The target is a PE family protein from Actinokineospora.

Target sequence: MNRFCGLGKLLVTAGETAQQPITSSDPVELKRQFLDVTGRLVGVLDAALADLRALRPSPAPEVDPLIRQLTEAFAESRASIATARDDVRAVETLTVEVFSAAAQRLTTALGGLERAVKLLKAAQLPPALVAATDAAPNCR

Starting binder sequence: MNKAERLLNSLKANGEETPESLAEVWQMSLPKMRRLFRRAARALRALLTGEPFEEDEEDEEDD

Nothing here was measured in a lab: the structures and the effect of each change are computed predictions.

## K12→S/E20→N

Binder K12 hydrogen-bonds to target Q104, and E20 grazes target S25. What happens when both are shortened?

The pair is predicted to diminish binding, so the starting design remains the reference. The variant cannot be placed reliably on the target. Serine may be too short to reach Q104, but either mutation could be responsible.

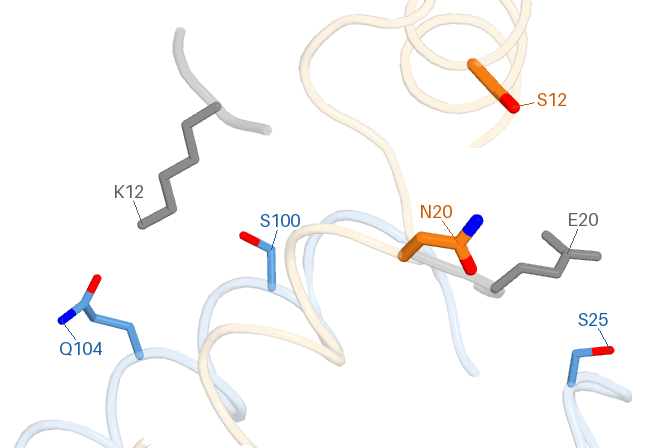
K12→S/E20→N overlaid on the reference pose near target S25, S100 and Q104, with old side chains gray, new ones orange and target residues blue. In every panel, a dashed line is a polar contact in that particular model; only those that persist from model to model count as bonds in the text.

## N2→F/W26→F

Binder N2, in a loop, brushes target L110, while W26, in helix 2, rests against target I22, F34, V37 and L106. How does phenylalanine fare at both positions?

A large boost in binding is predicted, and this variant becomes the reference. F2 lies against target L110, G111 and E114. F26 gives up V37, which binder L30 picks up, and adds target F99, A102 and A103. Plausibly one ring covers exposed nonpolar surface while the other fits its hydrophobic pocket better than tryptophan, though their shares cannot be separated.

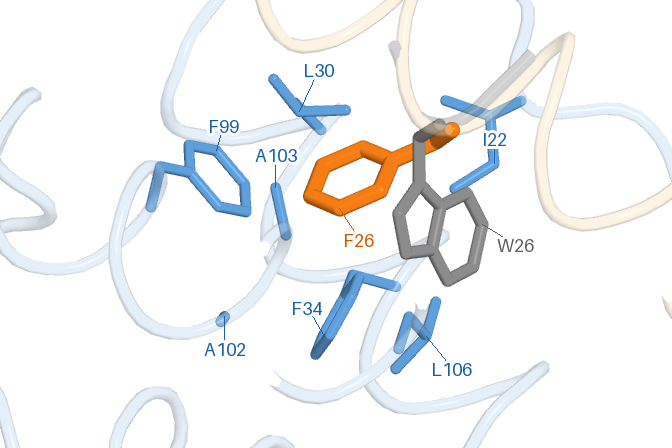
W26→F among target I22, L30, F34, F99, A102, A103 and L106.

## P19→F/E60→A

Binder P19, early in helix 2, touches target V96, and E60 has no lasting partner. What do a ring at 19 and an alanine at 60 do?

They are predicted to diminish binding sharply and are dropped. With no dependable pose, there are no contacts to explain the loss.

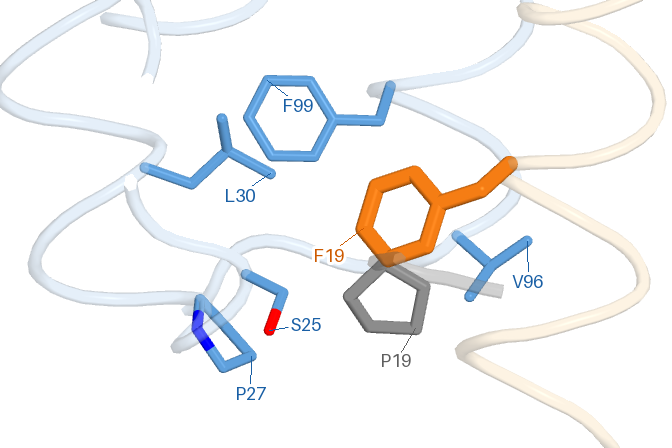
P19→F overlaid on the reference pose near target S25, P27, L30, V96 and F99.

## P19→F/E61→A

Suppose binder P19, on target V96, again becomes phenylalanine, while alanine replaces E61, which also lacks a steady contact. Does the answer change?

Once more, the pair is predicted to diminish binding greatly, and the pose is uncertain. P19→F is common to both variants, but each also removes a charge from the acidic tail, so the ring alone cannot be blamed.

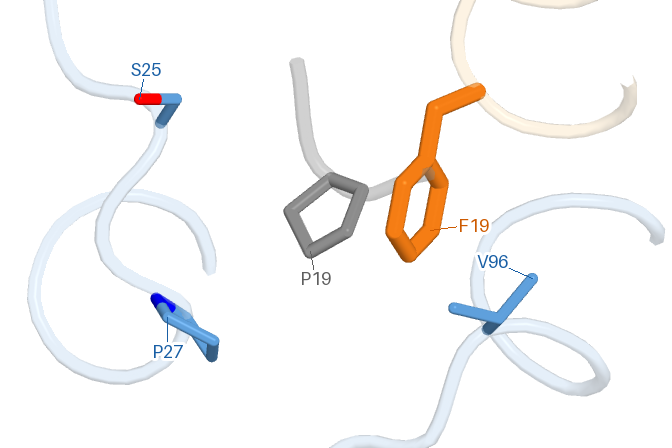
P19→F overlaid on the reference pose beside target S25, P27 and V96.

## F2→S/L36→I

Binder F2 covers target L110, G111 and E114, and L36 meets target L110, L113 and E114. What follows from serine at 2 and isoleucine at 36?

This combination is predicted to diminish binding steeply, and the reference stays. S2 only skims L110, while I36 keeps leucine's partners. Binder K32 gains a salt bridge to target E114, but F26 loses target A103. The missing ring is a likely cost, and isoleucine's lower helix propensity may add to it.

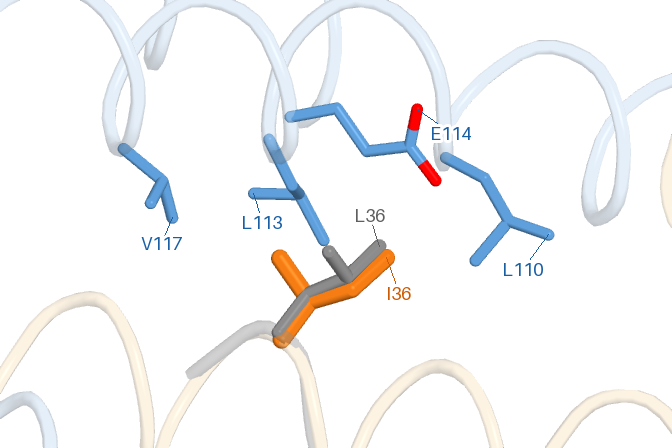
L36→I next to target L110, L113, E114 and V117.

## A4→S/A43→M

Binder A4 lightly touches target T107, and A43 sits against target L120. What is the effect of enlarging both?

The variant is predicted to diminish binding heavily and has no trustworthy pose. Alanine already reaches L120, so methionine may crowd it, although A4→S could also contribute.

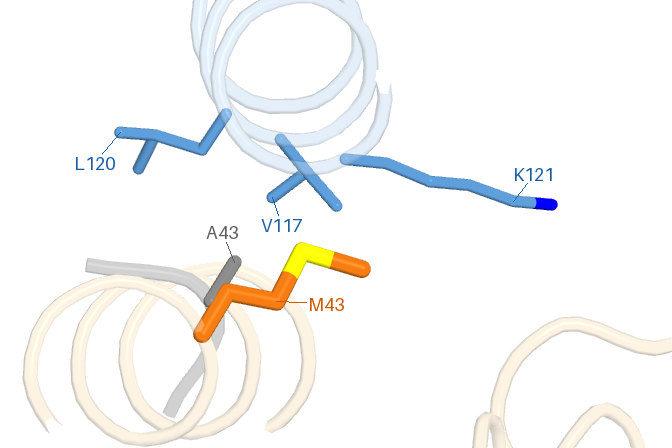
A43→M near target V117, L120 and K121.

## A23→H/T49→M

Binder A23 grazes target I22, S24 and L30, and T49 grazes target V130. What do longer side chains do here?

Predicted binding is essentially unchanged, so neither is kept. H23 hydrogen-bonds to the backbone of target I22 and leans on I22 and T23, while M49 stays peripheral. Binder E20 loses target S25 and L48 loses target T133, perhaps offsetting the gain.

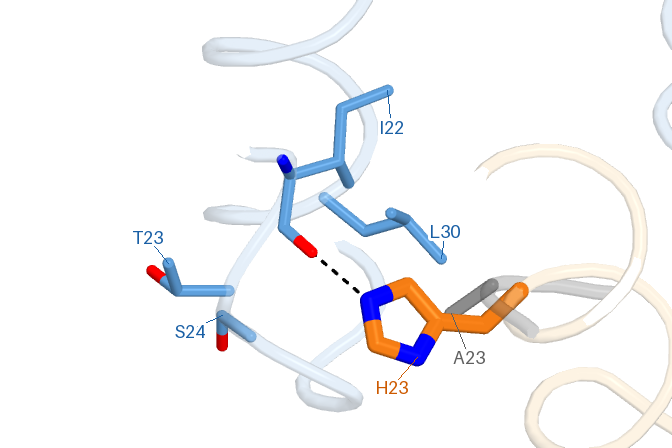
A23→H beside target I22, T23, S24 and L30.

## F2→W/E17→Q

Binder F2 lies on target L110, G111 and E114, and E17 hydrogen-bonds to target S100. How do a larger ring and a neutral amide compare?

Together they are predicted to diminish binding and are set aside. Q17 preserves the hydrogen bond, but W2 misses G111 and binder F26 loses target A103. Tryptophan may sit less snugly on the flat patch that glycine leaves.

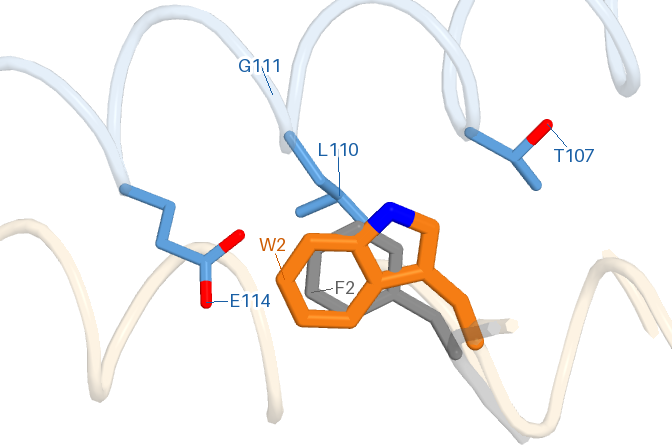
F2→W by target T107, L110, G111 and E114.

## L22→I/M33→S

Binder L22 contacts target V96, F99 and S100, while M33 reaches target I81, L110 and L113. What comes of isoleucine and serine in their places?

The mutations are predicted to diminish binding severely. I22 loses S100, and S33 makes only glancing contact with target A18, L110 and L113. A short polar side chain probably leaves this hydrophobic groove underfilled, though the change at 22 may matter too.

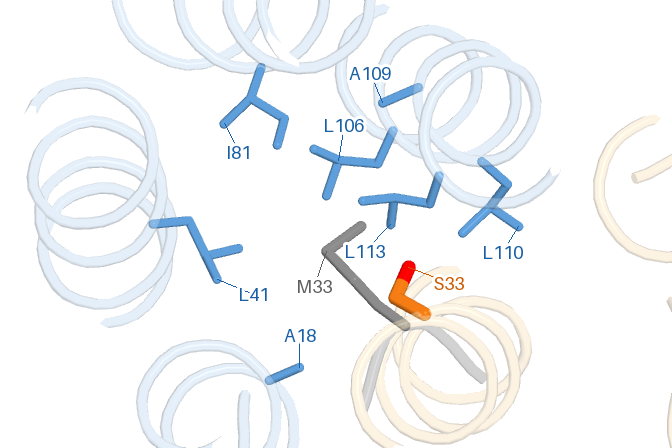
M33→S amid target A18, L41, I81, L106, A109, L110 and L113.

## K32→L/F37→G

Binder K32 rests on target L110, and F37 fits among target L11, A14, G15, L45 and L113. What if one becomes leucine and the other glycine?

The exchange is predicted to diminish binding, leaving the reference in place. L32 still meets L110, but G37 hardly reaches even L11. Glycine likely empties the pocket and loosens the helix.

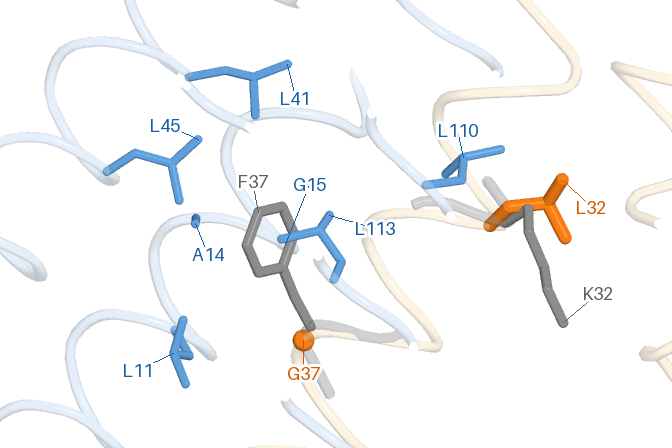
F37→G and K32→L with target L11, A14, G15, L41, L45, L110 and L113.

## F2→S/F53→D

Binder F2 spans target L110, G111 and E114, and F53 leans on target K121. How does the binder do with polar residues at both?

This variant is predicted to diminish binding. S2 and D53 just brush L110 and K121, respectively, and the aspartate forms no salt bridge. The loss is milder than with F2→S/L36→I, hinting that L36→I carried a cost of its own.

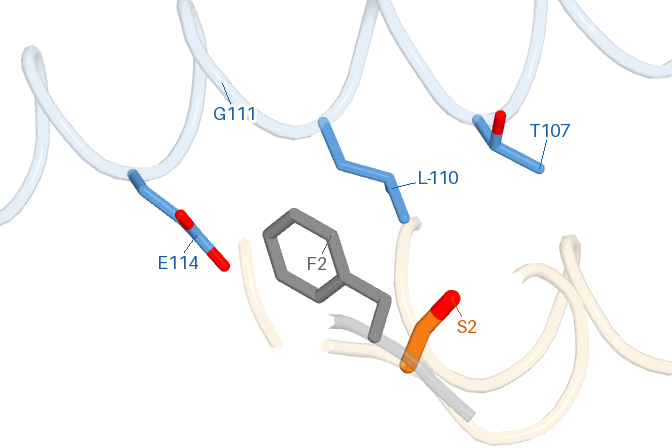
F2→S near target T107, L110, G111 and E114.

## F26→Y/M33→K

Binder F26 is surrounded by target I22, F34, F99, A102, A103 and L106, and M33 touches target I81, L110 and L113. What do an added hydroxyl and a positive charge do?

They are predicted to diminish binding drastically, and no reliable pose emerges. Both put polar groups in nonpolar surroundings, where shedding water is probably costly.

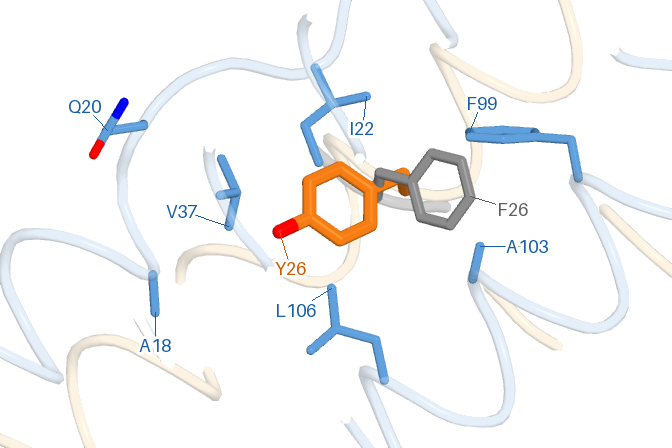
F26→Y with target A18, Q20, I22, V37, F99, A103 and L106.

## F26→I/A43→F

Binder F26 occupies the pocket by target F34, F99 and L106, and A43 abuts target L120. What if 26 shrinks while 43 grows?

This pairing is predicted to diminish binding by a wide margin, with the pose again unresolved. Isoleucine may underfill the pocket, and a second bulky residue at 43 fits the suspicion that space there is tight.

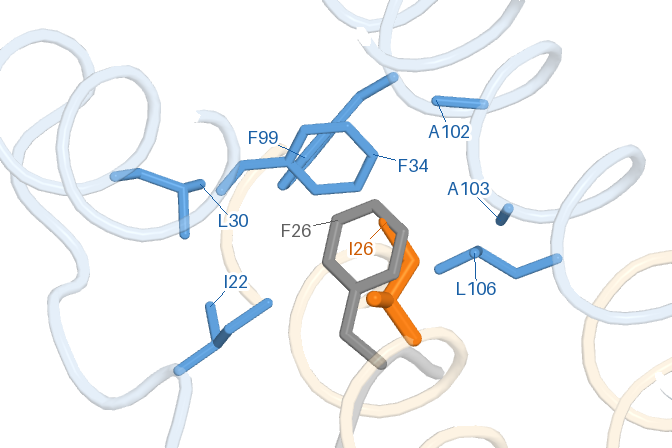
F26→I among target I22, L30, F34, F99, A102, A103 and L106.

## T18→S/P19→F

Binder T18 skims target V96, and P19 rests on it. How does phenylalanine at 19 do with serine beside it?

The pair is predicted to boost binding, and the variant becomes the reference. S18 still only skims V96, but F19 nestles among target P27, L30, L94, T95 and V96, while binder L22 loses V96. The ring plausibly fills a nonpolar niche beyond proline's reach. Its earlier losses suggest that it needs serine next door or an intact acidic tail, and the contacts do not say which.

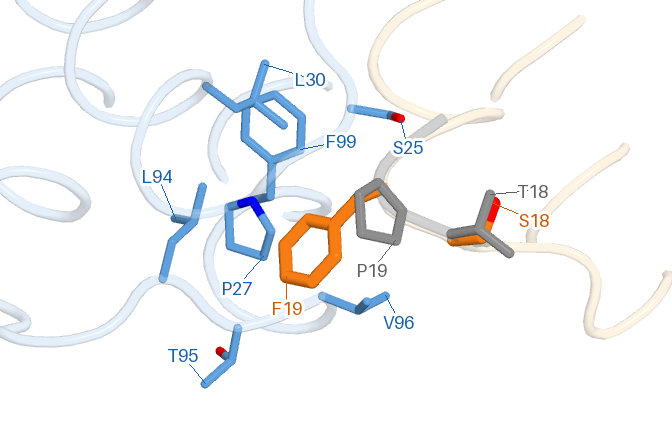
P19→F and T18→S near target S25, P27, L30, L94, T95, V96 and F99.

## A4→L/F26→V

Binder A4 grazes target T107, and F26 touches target I22, F34, F99, A102, A103 and L106. What results from leucine at 4 and valine at 26?

These mutations are predicted to diminish binding and are not kept. V26 loses I22 and A102, L4 only brushes target T107 and L110, and binder F2 comes off its patch. Both an underfilled pocket and the displaced F2 could contribute.

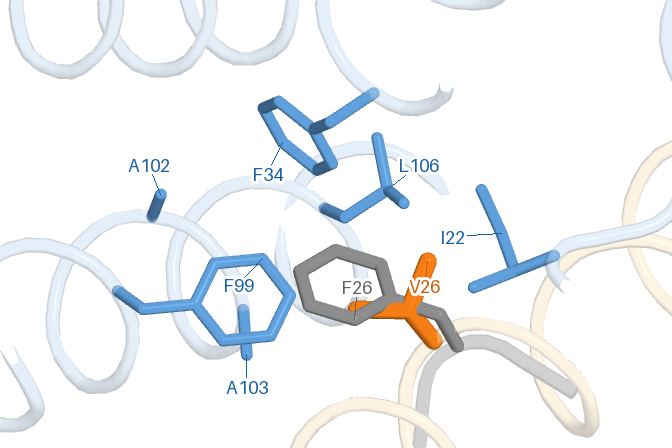
F26→V with target I22, F34, F99, A102, A103 and L106.

## E17→L/F53→Y

Binder E17 hydrogen-bonds to target S100, and F53 lies against target K121. What changes with leucine and tyrosine?

Binding is predicted to hold about level, so the reference stands. L17 trades the hydrogen bond for packing against S100, and Y53 keeps K121. These loop positions seem tolerant, unless two effects cancel.

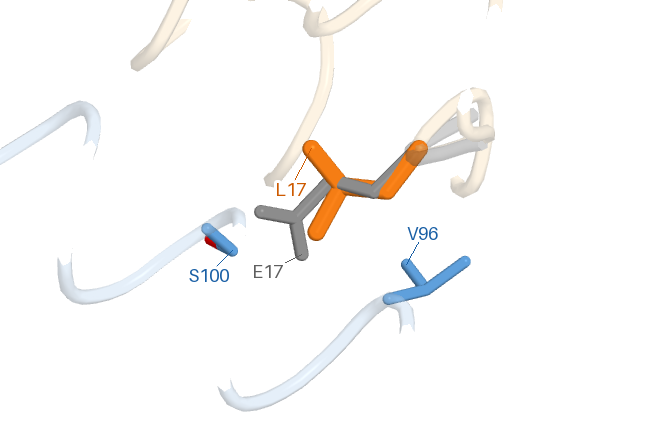
E17→L beside target V96 and S100.

## F2→M/L48→F

Binder F2 covers target L110, G111 and E114, and L48 meets target F4, C5 and T133. What happens with methionine at 2 and a ring at 48?

The variant is predicted to diminish binding markedly. M2 loses G111, while F48 adds target M1 and L125 and a backbone hydrogen bond to T133. Those gains do not explain the drop, which may reflect the lost ring at 2 or strain around 48.

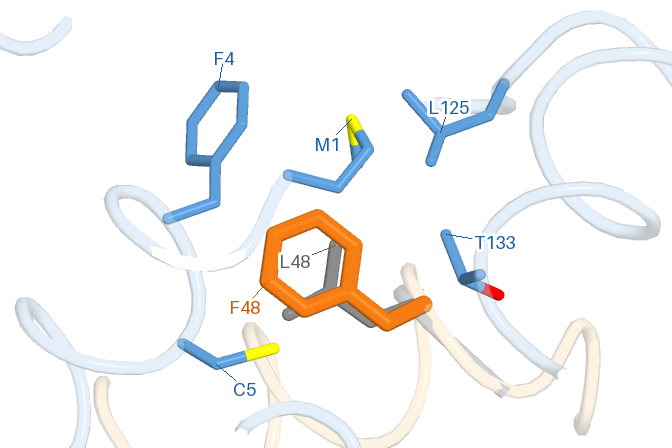
L48→F among target M1, F4, C5, L125 and T133.

## What the target asks of a binder

The best design carries N2→F/T18→S/P19→F/W26→F. It has a confidently modelled interface and is predicted to bind far more strongly than the start.

Final binder sequence: MFKAERLLNSLKANGEESFESLAEVFQMSLPKMRRLFRRAARALRALLTGEPFEEDEEDEEDD

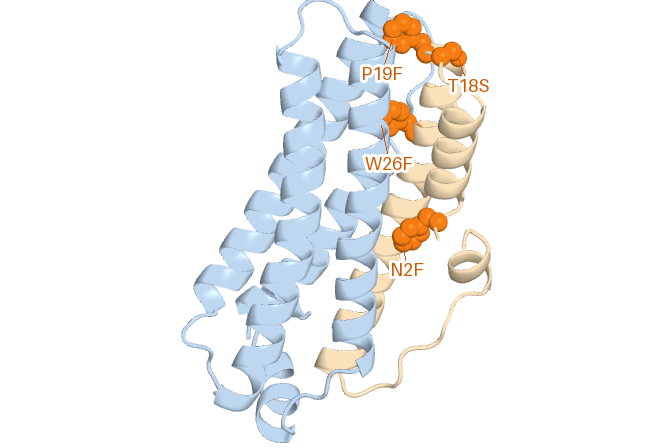
The final complex, with the target pale blue, the binder pale orange and the side chains that differ from the start as orange spheres.

Because mutations came in pairs, each position's role is inferred. The predictions favor a long hydrophobic face on binder helix 2, with phenylalanine at 26 by target F34, F99 and L106, and at 37 by target L11 and L45. They also favor methionine at 33, leucines at 22, 36 and 48, and a small residue at 43 opposite target L120.

Beyond that core, they favor phenylalanine at 2, over target L110 and G111, and at 19, by target P27 and V96, the latter with S18 and the acidic tail intact. Binder K12's hydrogen bond to target Q104 seems worth keeping, while 17, 23, 49 and 53 appear more flexible. The predictions argue against polar groups at 26 or 33, smaller side chains at 2, 26 or 37, and extra bulk at 2, 43 or 48.